# Notebook: fitting a nanobody to an OmpA-like domain

The target is the OmpA-like domain-containing protein of Mycobacterium heckeshornense, and the binder is a nanobody. The site poses a mixed chemical problem. One helix face offers acids, amides and greasy side chains close together; beside it lie a loop containing a glycine and a strand carrying a lysine. A binder must satisfy polar and charged groups without losing its fit to the greasy patches. Both structures and outcomes here are computed, and no effect on binding has been tested at the bench.

Target sequence: MPLPTTHVFHHPFQPHPRGHRTLKQGGLIHREHPTHITVNGYSDNTGDDAVNVSLSDNRANSVADFLIAKGVTGDRITAKGMGAANPVAGNDTPEGRARNRRVEIVVS

Starting nanobody: QVQLQESGGGLVQPGGSLRLSCAASGSISSFWSLGWYRQPPGKQREWVATITRGGVISYADSVKGRFAISRDNAKNTVYLQMNDLKPEDTAVYYCNAKKGSAESWGQGTQVTVSS

Co-folded model of the target and the binder:
Amino acid sequence: MPLPTTHVFHHPFQPHPRGHRTLKQGGLIHREHPTHITVNGYSDNTGDDAVNVSLSDNRANSVADFLIAKGVTGDRITAKGMGAANPVAGNDTPEGRARNRRVEIVVS
Amino acid sequence: QVQLQESGGGLVQPGGSLRLSCAASGSISSFWSLGWYRQPPGKQREWVATITRGGVISYADSVKGRFAISRDNAKNTVYLQMNDLKPEDTAVYYCNAKKGSAESWGQGTQVTVSS
């Protein structure tokens, strides 16, 4: 089995308004293979946990909807909001918070 | 966890129509994906249709143009309208709901298309 591949999409580059550029890296997803696509949404750490899970859920769902519109069958996708988990940058700066507001697409 | 219950299956002649319903025990509006699957006799379960919370719809190639998925959030119900039914549509049909990593499945309803 091939190793999982992760693609990262940040909040200002969410695919819904400009998704074609962000999906260029994921355009190798083959419809013939029983591959699974996990869409993990993330927030920064501002706000309470329940709000952050809901926000990140909506972010993941928007990307999942985009993938379905581009021909990925719905049975191949799991979308999940992770809230403020797994920061990739510090939350104490606006720049770090922007990097944390992201979606990761894992192809496995 | 939401409980799902399918209804509307039965015996129908080729070319006929059936409408399946999937009643949920709770709100379906928070699930990002609602769908239908089917298991033909002696075969693995296969995907039929998906409708997302955002209203994006997708179908398996074998049913496009003949089947229509819809939802009524106020009634917590998902529908599958099946037209121009063929013998190969014979299967147990299952309703599915996805939220995060969690999935809920119904018990299934039998659809038999035969002369």
């Amino acid at each position: 089995m091939p190793l999982p591949t992760t693609h990262v999409f940040h909040h200002p580059f969410q695919p819904h308004p400009r998704g074609h550029r962000t999906l260029k890296q994921g355009g190798l997803i083959h419809r013939e293979h029983p591959t699974h696509i996990t869409v993990n949404g993330y927030s920064d750490n501002t706000g309470d946990d329940a709000v952050n899970v809901s926000l990140s859920d909506n972010r993941a769902n928007s990307v999942a909807d985009f993938l379905i519109a581009k021909g990925v069958t719905g049975d191949r996708i799991t979308a999940k909001g992770m809230g403020a988990a797994n920061p990739v940058a510090g939350n104490d700066t606006p720049e770090g918070r922007a990097r944390n507001r992201r979606v990761e697409i894992v192809v496995s | 966890q939401v409980q799902l219950q399918e209804s509307g299956g039965g015996l129908v002649q080729p070319g006929g129509s059936l409408r399946l319903s999937c009643a949920a025990s709770g709100s379906i509006s928070s699930f990002w994906s609602l769908g239908w699957y089917r298991q033909p006799p002696g075969k693995q379960r296969e995907w039929v249709a998906t409708i997302t919370r955002g209203g994006v719809i997708s179908y398996a190639d074998s049913v496009k143009g003949r089947f229509a998925i819809s939802r009524d959030n106020a009634k917590n119900t998902v529908y599958l309208q099946m037209n121009d039914l063929k013998p190969e549509d014979t299967a147990v049909y299952y309703c599915n709901a996805k939220k995060g990593s969690a999935e809920s499945w119904g018990q299934g309803t039998q659809v038999t298309v035969s002369s």

Positions count straight along each chain as shown, not by an antibody numbering scheme. In the starting model, the binder's CDR2 lies over target residues D65 and I68, its W32 in CDR1 covers N61, A64, I68, I77 and A79, and its CDR3 runs beside the strand holding A79 and K80. This is the first working design. Each mutant below is compared with the working design of its moment.

1. T to G at position 52, in CDR2, compared with the working design, is predicted to reduce affinity for the target by a large margin. The binder's T52 hydrogen-bonds to D65 and rests against it. Glycine has no side chain to do either, which probably explains the loss; the model finds no reliable placement for the mutant. The working design is unchanged.

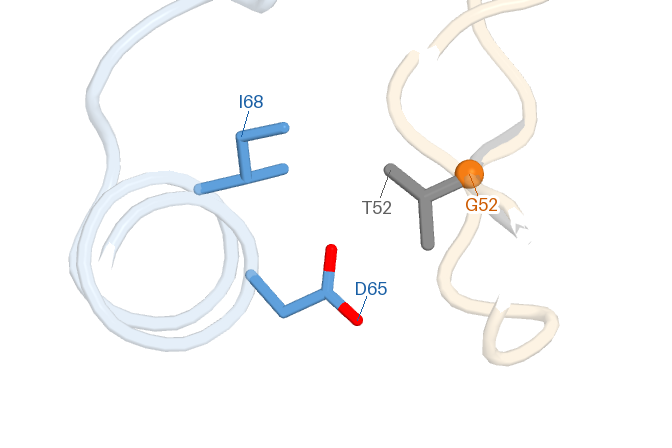
Close-up of T to G at position 52, laid onto the earlier design's pose, with the old side chain in gray, the new one in orange and target residues D65 and I68 in blue. The close-ups each come from a single predicted structure, whose polar contacts are dashed; the text follows the consensus of the predictions, so the two can differ.

2. The mutant with K to R at position 99, in CDR3, is seemingly no different as a binder, by prediction. Neither the old lysine nor the new arginine keeps a lasting contact with the target. Both are long and positively charged, so a neutral result is unsurprising. The edit is not carried forward.

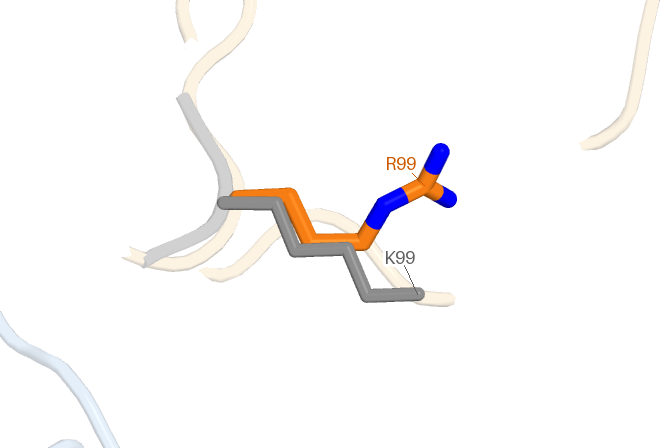
Close-up of K to R at position 99, where no target residue is close enough to be drawn.

3. With V to F at position 56, in CDR2, this binder is modelled to grip the target about the same. V56 sits against D65 and I68; F56 sits against D65 and A69 instead. Nearby, W32 gains T78 but loses I68, T52 no longer rests on D65, and K98 loses its hydrogen bond to the backbone of G74. These gains and losses may roughly cancel. Valine stays in the working design.

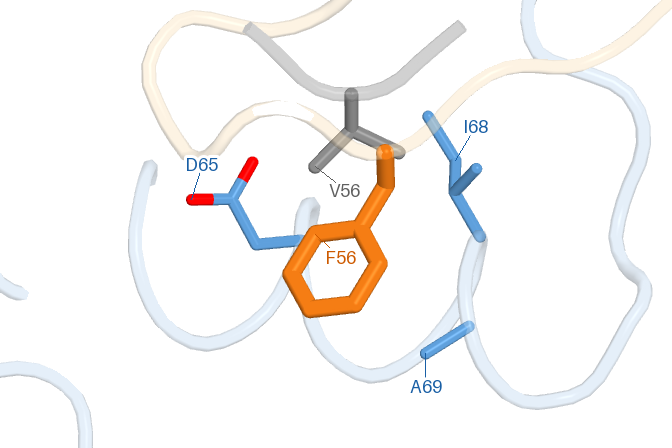
Close-up of V to F at position 56, with target residues D65, I68 and A69.

4. S to H at position 101, in CDR3, is expected to weaken binding. The small S101 only grazes T78 and K80 in the working design. Histidine is bulkier and brings no negative charge to set against the lysine, a likely handicap. No dependable pose emerges for the mutant, and serine is kept.

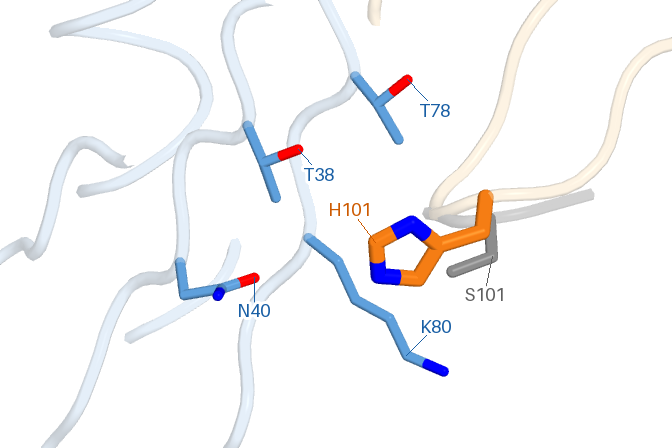
Close-up of S to H at position 101, with target residues T38, N40, T78 and K80.

5. Upon G to D at position 100, in CDR3, the complex with the target is predicted to form much less readily. G100 pairs with A79 through a hydrogen bond between the two backbones. Aspartate adds a charged side chain where there was none, and this may disturb the close backbone pairing. The mutant's placement is uncertain, so the working design keeps its glycine.

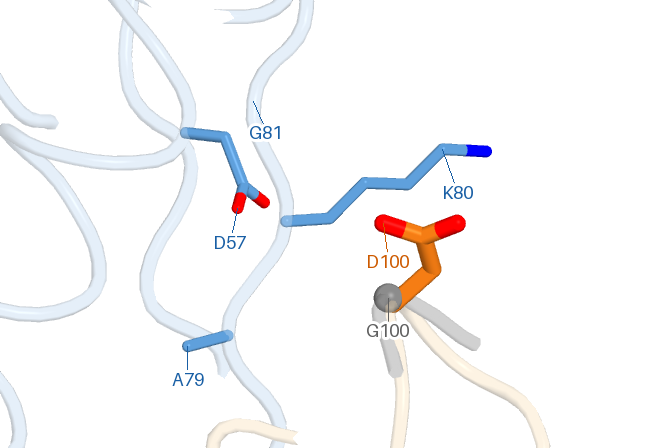
Close-up of G to D at position 100, with target residues D57, A79, K80 and G81.

6. Within the binder, the G to R change at position 54, in CDR2, is predicted to decrease its affinity for the target. G54 comes only lightly near D65. Opposite charges might seem to recommend arginine here, yet the model cannot place the mutant with confidence. A long side chain is probably hard to fit at this point. Glycine remains.

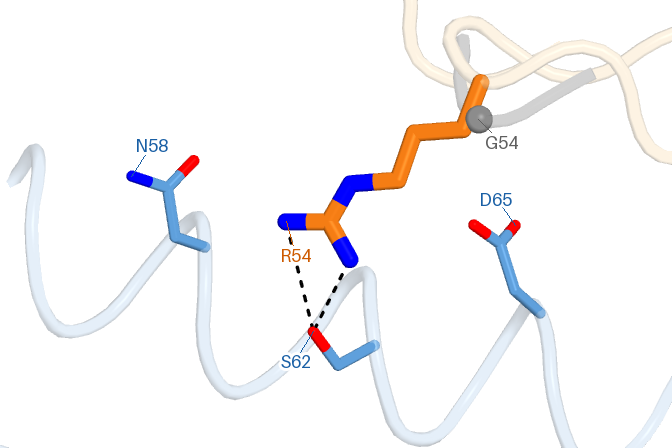
Close-up of G to R at position 54, with target residues N58, S62 and D65.

7. G to A at position 54, compared with the working design, is predicted to reduce affinity for the target by a large margin. Alanine adds just one methyl group beside D65, so bulk alone is a poor explanation. Glycine's unusual backbone freedom may be what matters, though with no trustworthy pose this stays a guess. The working design stands.

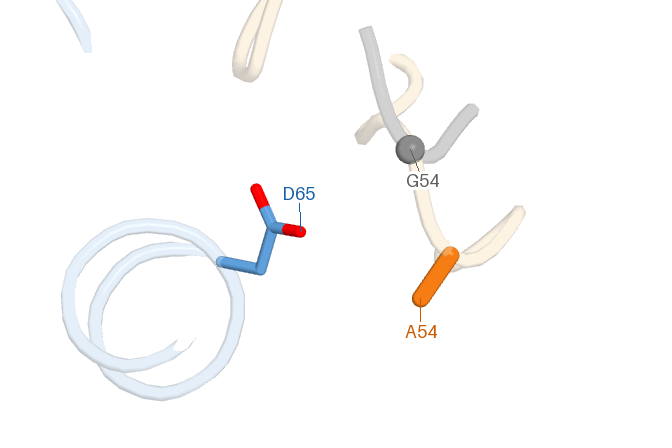
Close-up of G to A at position 54, with target residue D65.

8. The mutant with S to N at position 58, late in CDR2, is seemingly a much weaker binder, by prediction. S58 lightly touches I68 and T73. Asparagine is also polar but larger, and the extra size may not suit this spot. The modelled complex does not settle, and serine is kept.

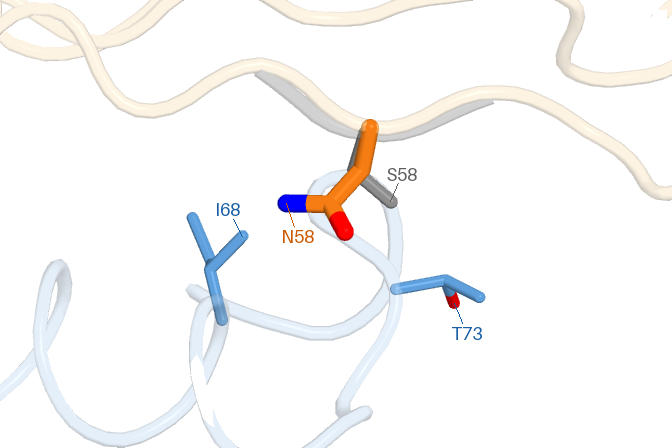
Close-up of S to N at position 58, laid onto the earlier design's pose, with target residues I68 and T73.

9. With G to T at position 100, this binder is modelled to grip the target worse. The contact at stake is again the backbone pairing between G100 and A79. Threonine carries no charge, so charge cannot be the whole difficulty here; adding any side chain may be enough to upset the pairing. No firm pose is found, and glycine stays.

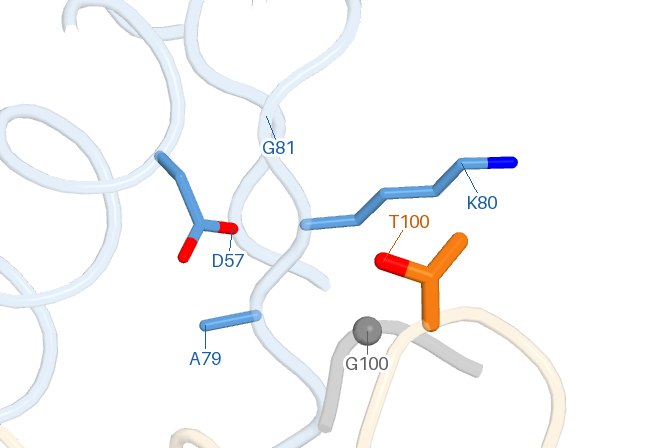
Close-up of G to T at position 100, with target residues D57, A79, K80 and G81.

10. L to M at position 34, in CDR1, is expected to improve binding. Neither side chain has a lasting contact with the target, so the contacts do not explain the gain. Both are greasy, and methionine is the more flexible; an indirect effect within the binder is possible. The edit is carried forward, and the working design now has M34.

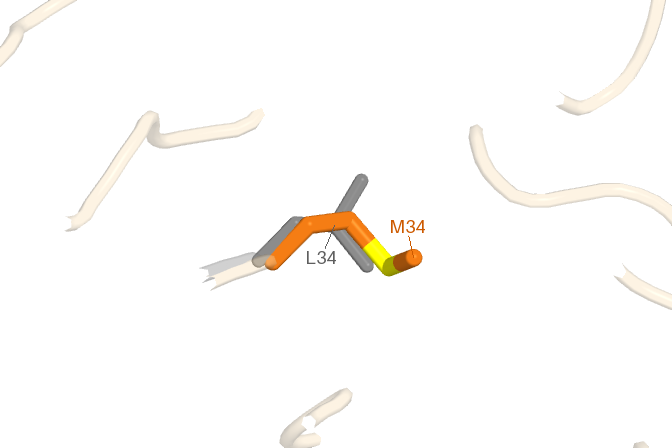
Close-up of L to M at position 34, where no target residue is close enough to be drawn.

11. Upon R to T at position 53, in CDR2, the complex with the target is predicted to form much less readily. R53 hydrogen-bonds to N58 on the target helix. Threonine is polar but far shorter and uncharged, so it probably cannot replace that reach. The model offers no secure placement, and R53 is retained.

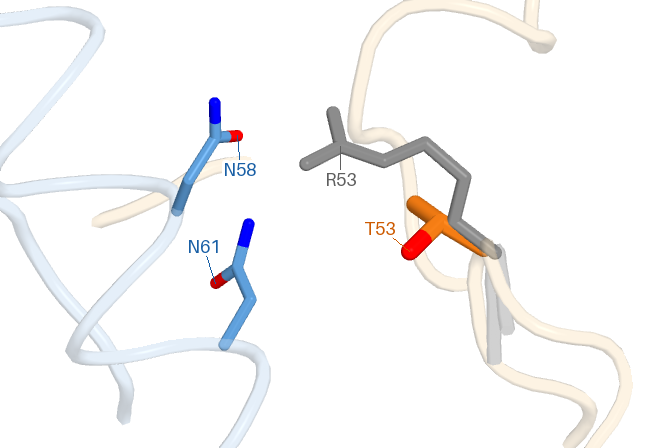
Close-up of R to T at position 53, laid onto the earlier design's pose, with target residues N58 and N61.

12. Within the binder, the T to E change at position 52 is predicted to decrease its affinity for the target strongly. T52 hydrogen-bonds to D65 and rests on it. Glutamate would bring a negative charge towards that negative aspartate, so repulsion is a likely cause. The pose is unresolved, and threonine stays.

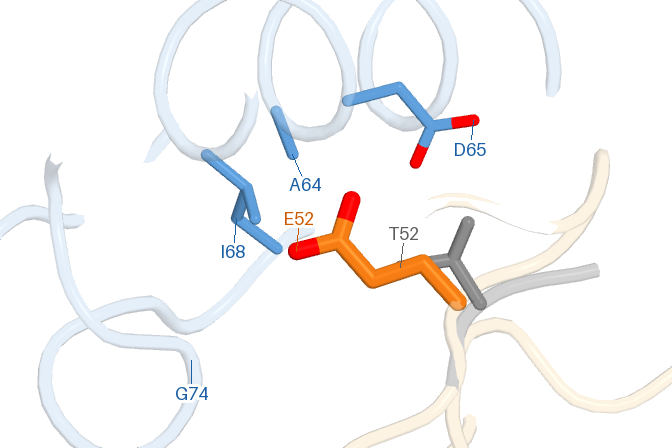
Close-up of T to E at position 52, laid onto the earlier design's pose, with target residues A64, D65, I68 and G74.

13. S to P at position 58, compared with the working design, is predicted to reduce affinity for the target by a large margin. S58 now brushes I68, V72, T73 and G74. Proline removes the hydroxyl and stiffens the backbone, either of which may hurt. The mutant has no convincing pose, and the working design is unchanged.

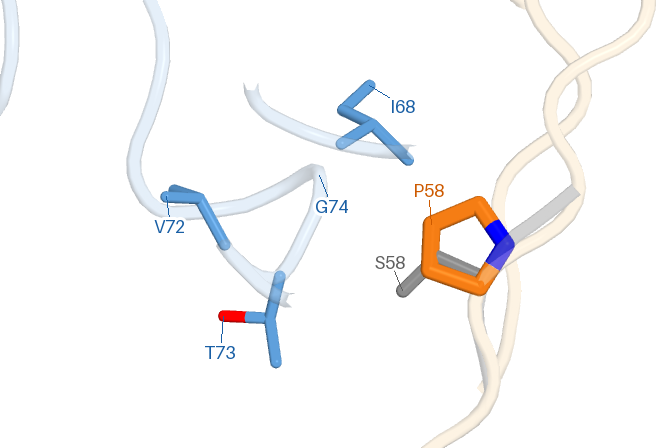
Close-up of S to P at position 58, laid onto the earlier design's pose, with target residues I68, V72, T73 and G74.

14. The mutant with S to D at position 101 is seemingly a stronger binder, by prediction. In the working design S101 hydrogen-bonds to K80; D101 forms a salt bridge with that same lysine. The opposite charges probably account for the gain. The edit is carried forward, so the working design now combines M34 and D101.

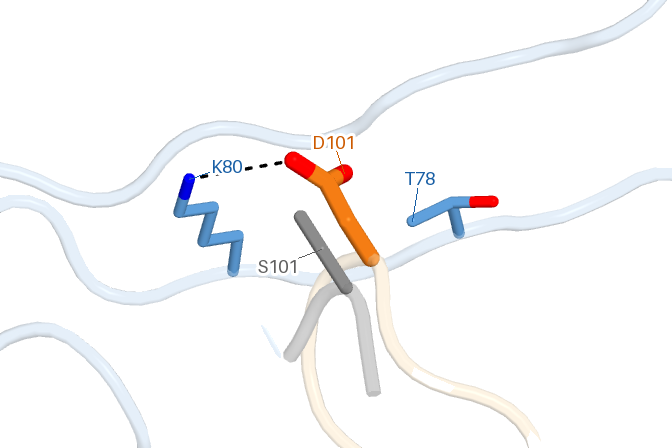
Close-up of S to D at position 101, with target residues T78 and K80.

15. With V to Y at position 56, this binder is modelled to grip the target much worse. The contacts do not explain this: Y56 keeps V56's contacts with D65 and I68 and adds A69. Tyrosine does bring a polar hydroxyl that valine lacks, but its role here is unclear. Valine stays.

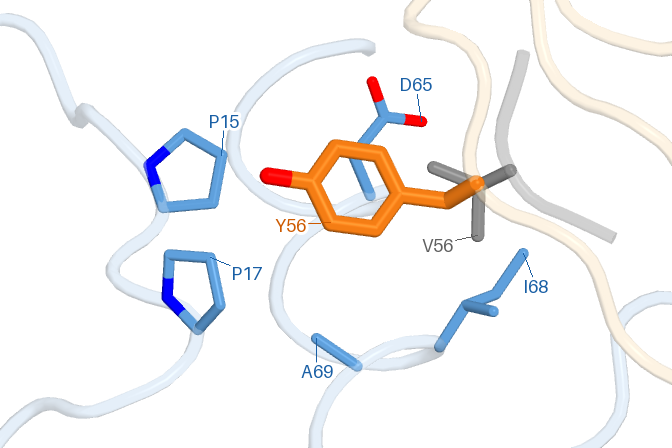
Close-up of V to Y at position 56, with target residues P15, P17, D65, I68 and A69.

16. W to H at position 32, in CDR1, is expected to leave binding about as is. That is striking, because W32 lies against N61, A64, I68, I77 and A79 and hydrogen-bonds to D65, while H32 keeps only A79. The broad tryptophan surface may therefore contribute less than its many contacts suggest. The edit is not carried forward.

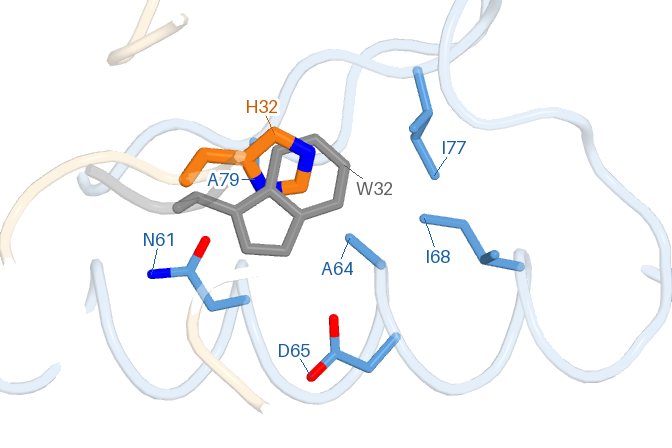
Close-up of W to H at position 32, with target residues N61, A64, D65, I68, I77 and A79.

17. Upon T to N at position 52, the complex with the target is predicted to form much less readily. Asparagine can hydrogen-bond, yet it lacks threonine's hydroxyl and methyl groups. Polarity alone seems insufficient to replace T52 beside D65. The mutant's pose is not reliable, and threonine is kept.

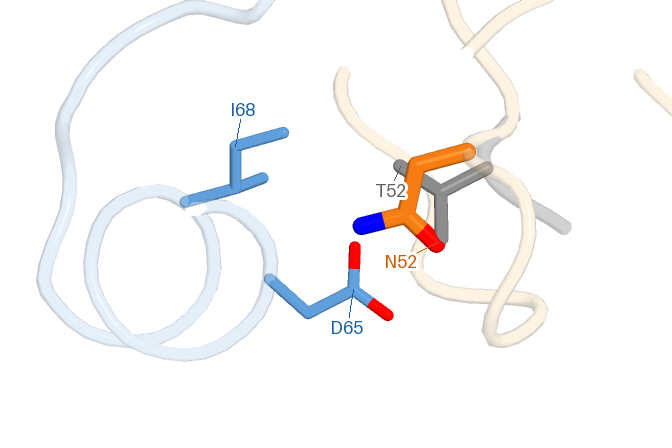
Close-up of T to N at position 52, laid onto the earlier design's pose, with target residues D65 and I68.

18. Within the binder, the S to F change at position 29, in CDR1, is predicted to increase its affinity for the target. Neither S29 nor F29 holds a lasting target contact. Elsewhere, R53 gains N61 and S58 gains a hydrogen bond to the backbone of G74, while W32 loses N61, A64 and its hydrogen bond to D65. The benefit may come indirectly, through this rearrangement. The edit is carried forward, joining M34 and D101.

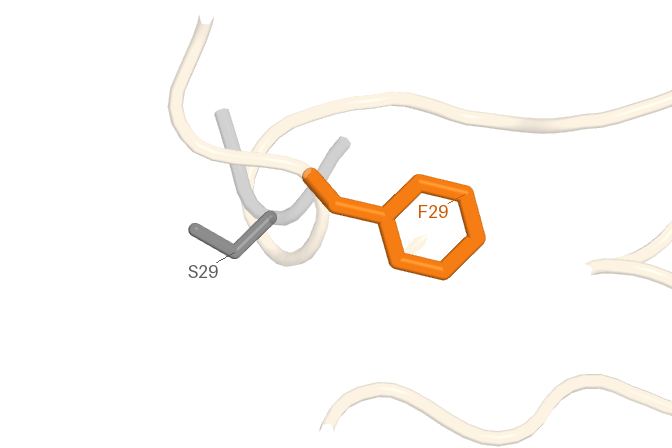
Close-up of S to F at position 29, where no target residue is close enough to be drawn.

19. G to S at position 54, compared with the working design, is predicted to reduce affinity for the target. G54 only skims D65, whereas S54 hydrogen-bonds to it. The added bond evidently does not pay for losing glycine, perhaps because the loop needs glycine's freedom. The working design keeps G54.

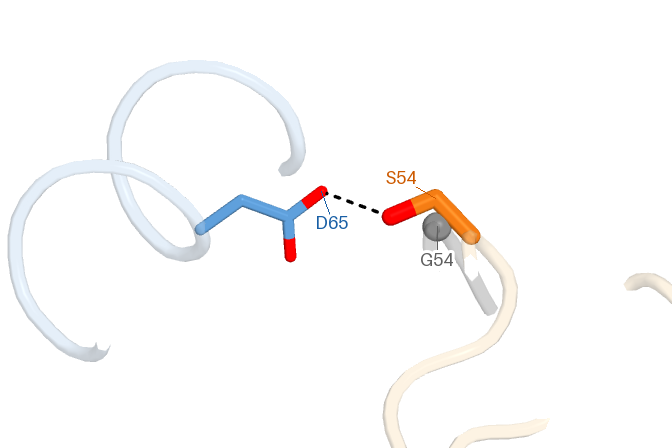
Close-up of G to S at position 54, with target residue D65.

The best design overall is therefore the one with F29, M34 and D101, predicted to bind far better than the starting nanobody.

Final nanobody: QVQLQESGGGLVQPGGSLRLSCAASGSIFSFWSMGWYRQPPGKQREWVATITRGGVISYADSVKGRFAISRDNAKNTVYLQMNDLKPEDTAVYYCNAKKGDAESWGQGTQVTVSS

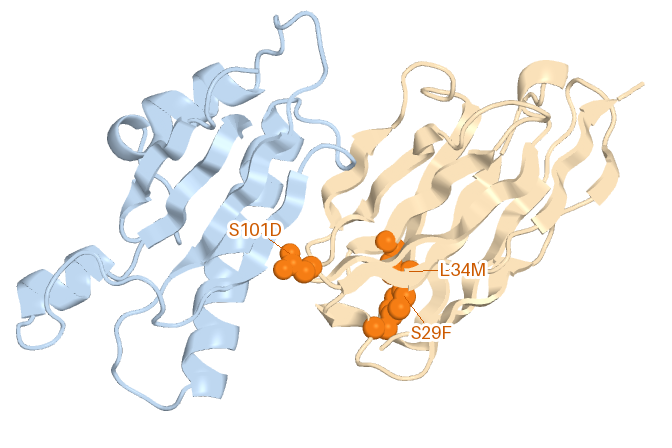
The whole final complex, with the target in pale blue, the binder in pale orange and the side chains that differ from the start as orange spheres.

What this target wants, as far as the predictions favor anything, is a precise polar CDR2 and a negative charge in CDR3. At position 52, threonine meets D65, and glycine, glutamate and asparagine are all predicted to be much worse. Position 53 favors a long, positive arginine: in the final model it forms a salt bridge with D57, hydrogen-bonds to N58 and rests on N61. Position 58 favors a small serine, which reaches the backbone of G74; asparagine and proline both fare badly in the predictions.

Position 54 favors glycine over arginine, alanine and serine, even when serine gains a bond to D65. Position 100 also favors glycine, beside A79, over aspartate and threonine. At position 101, a negative side chain suits K80, while histidine does not. Position 56 favors a compact greasy valine against D65 and I68; phenylalanine is tolerated, tyrosine is not.

W47, against T73 and D75, and T50, against G74, also belong to the final interface, but no edit tests them. W32 seems replaceable, at least by histidine, and K99 can become arginine with little predicted effect. F29 and M34 are predicted to help without touching the target steadily, so their lesson is more tentative: greasy CDR1 residues behind the interface can matter, for reasons the contacts do not settle. The main things to avoid are side chains at the two glycines, negative charge beside D65, and the assumption that an extra contact always brings a predicted gain in affinity.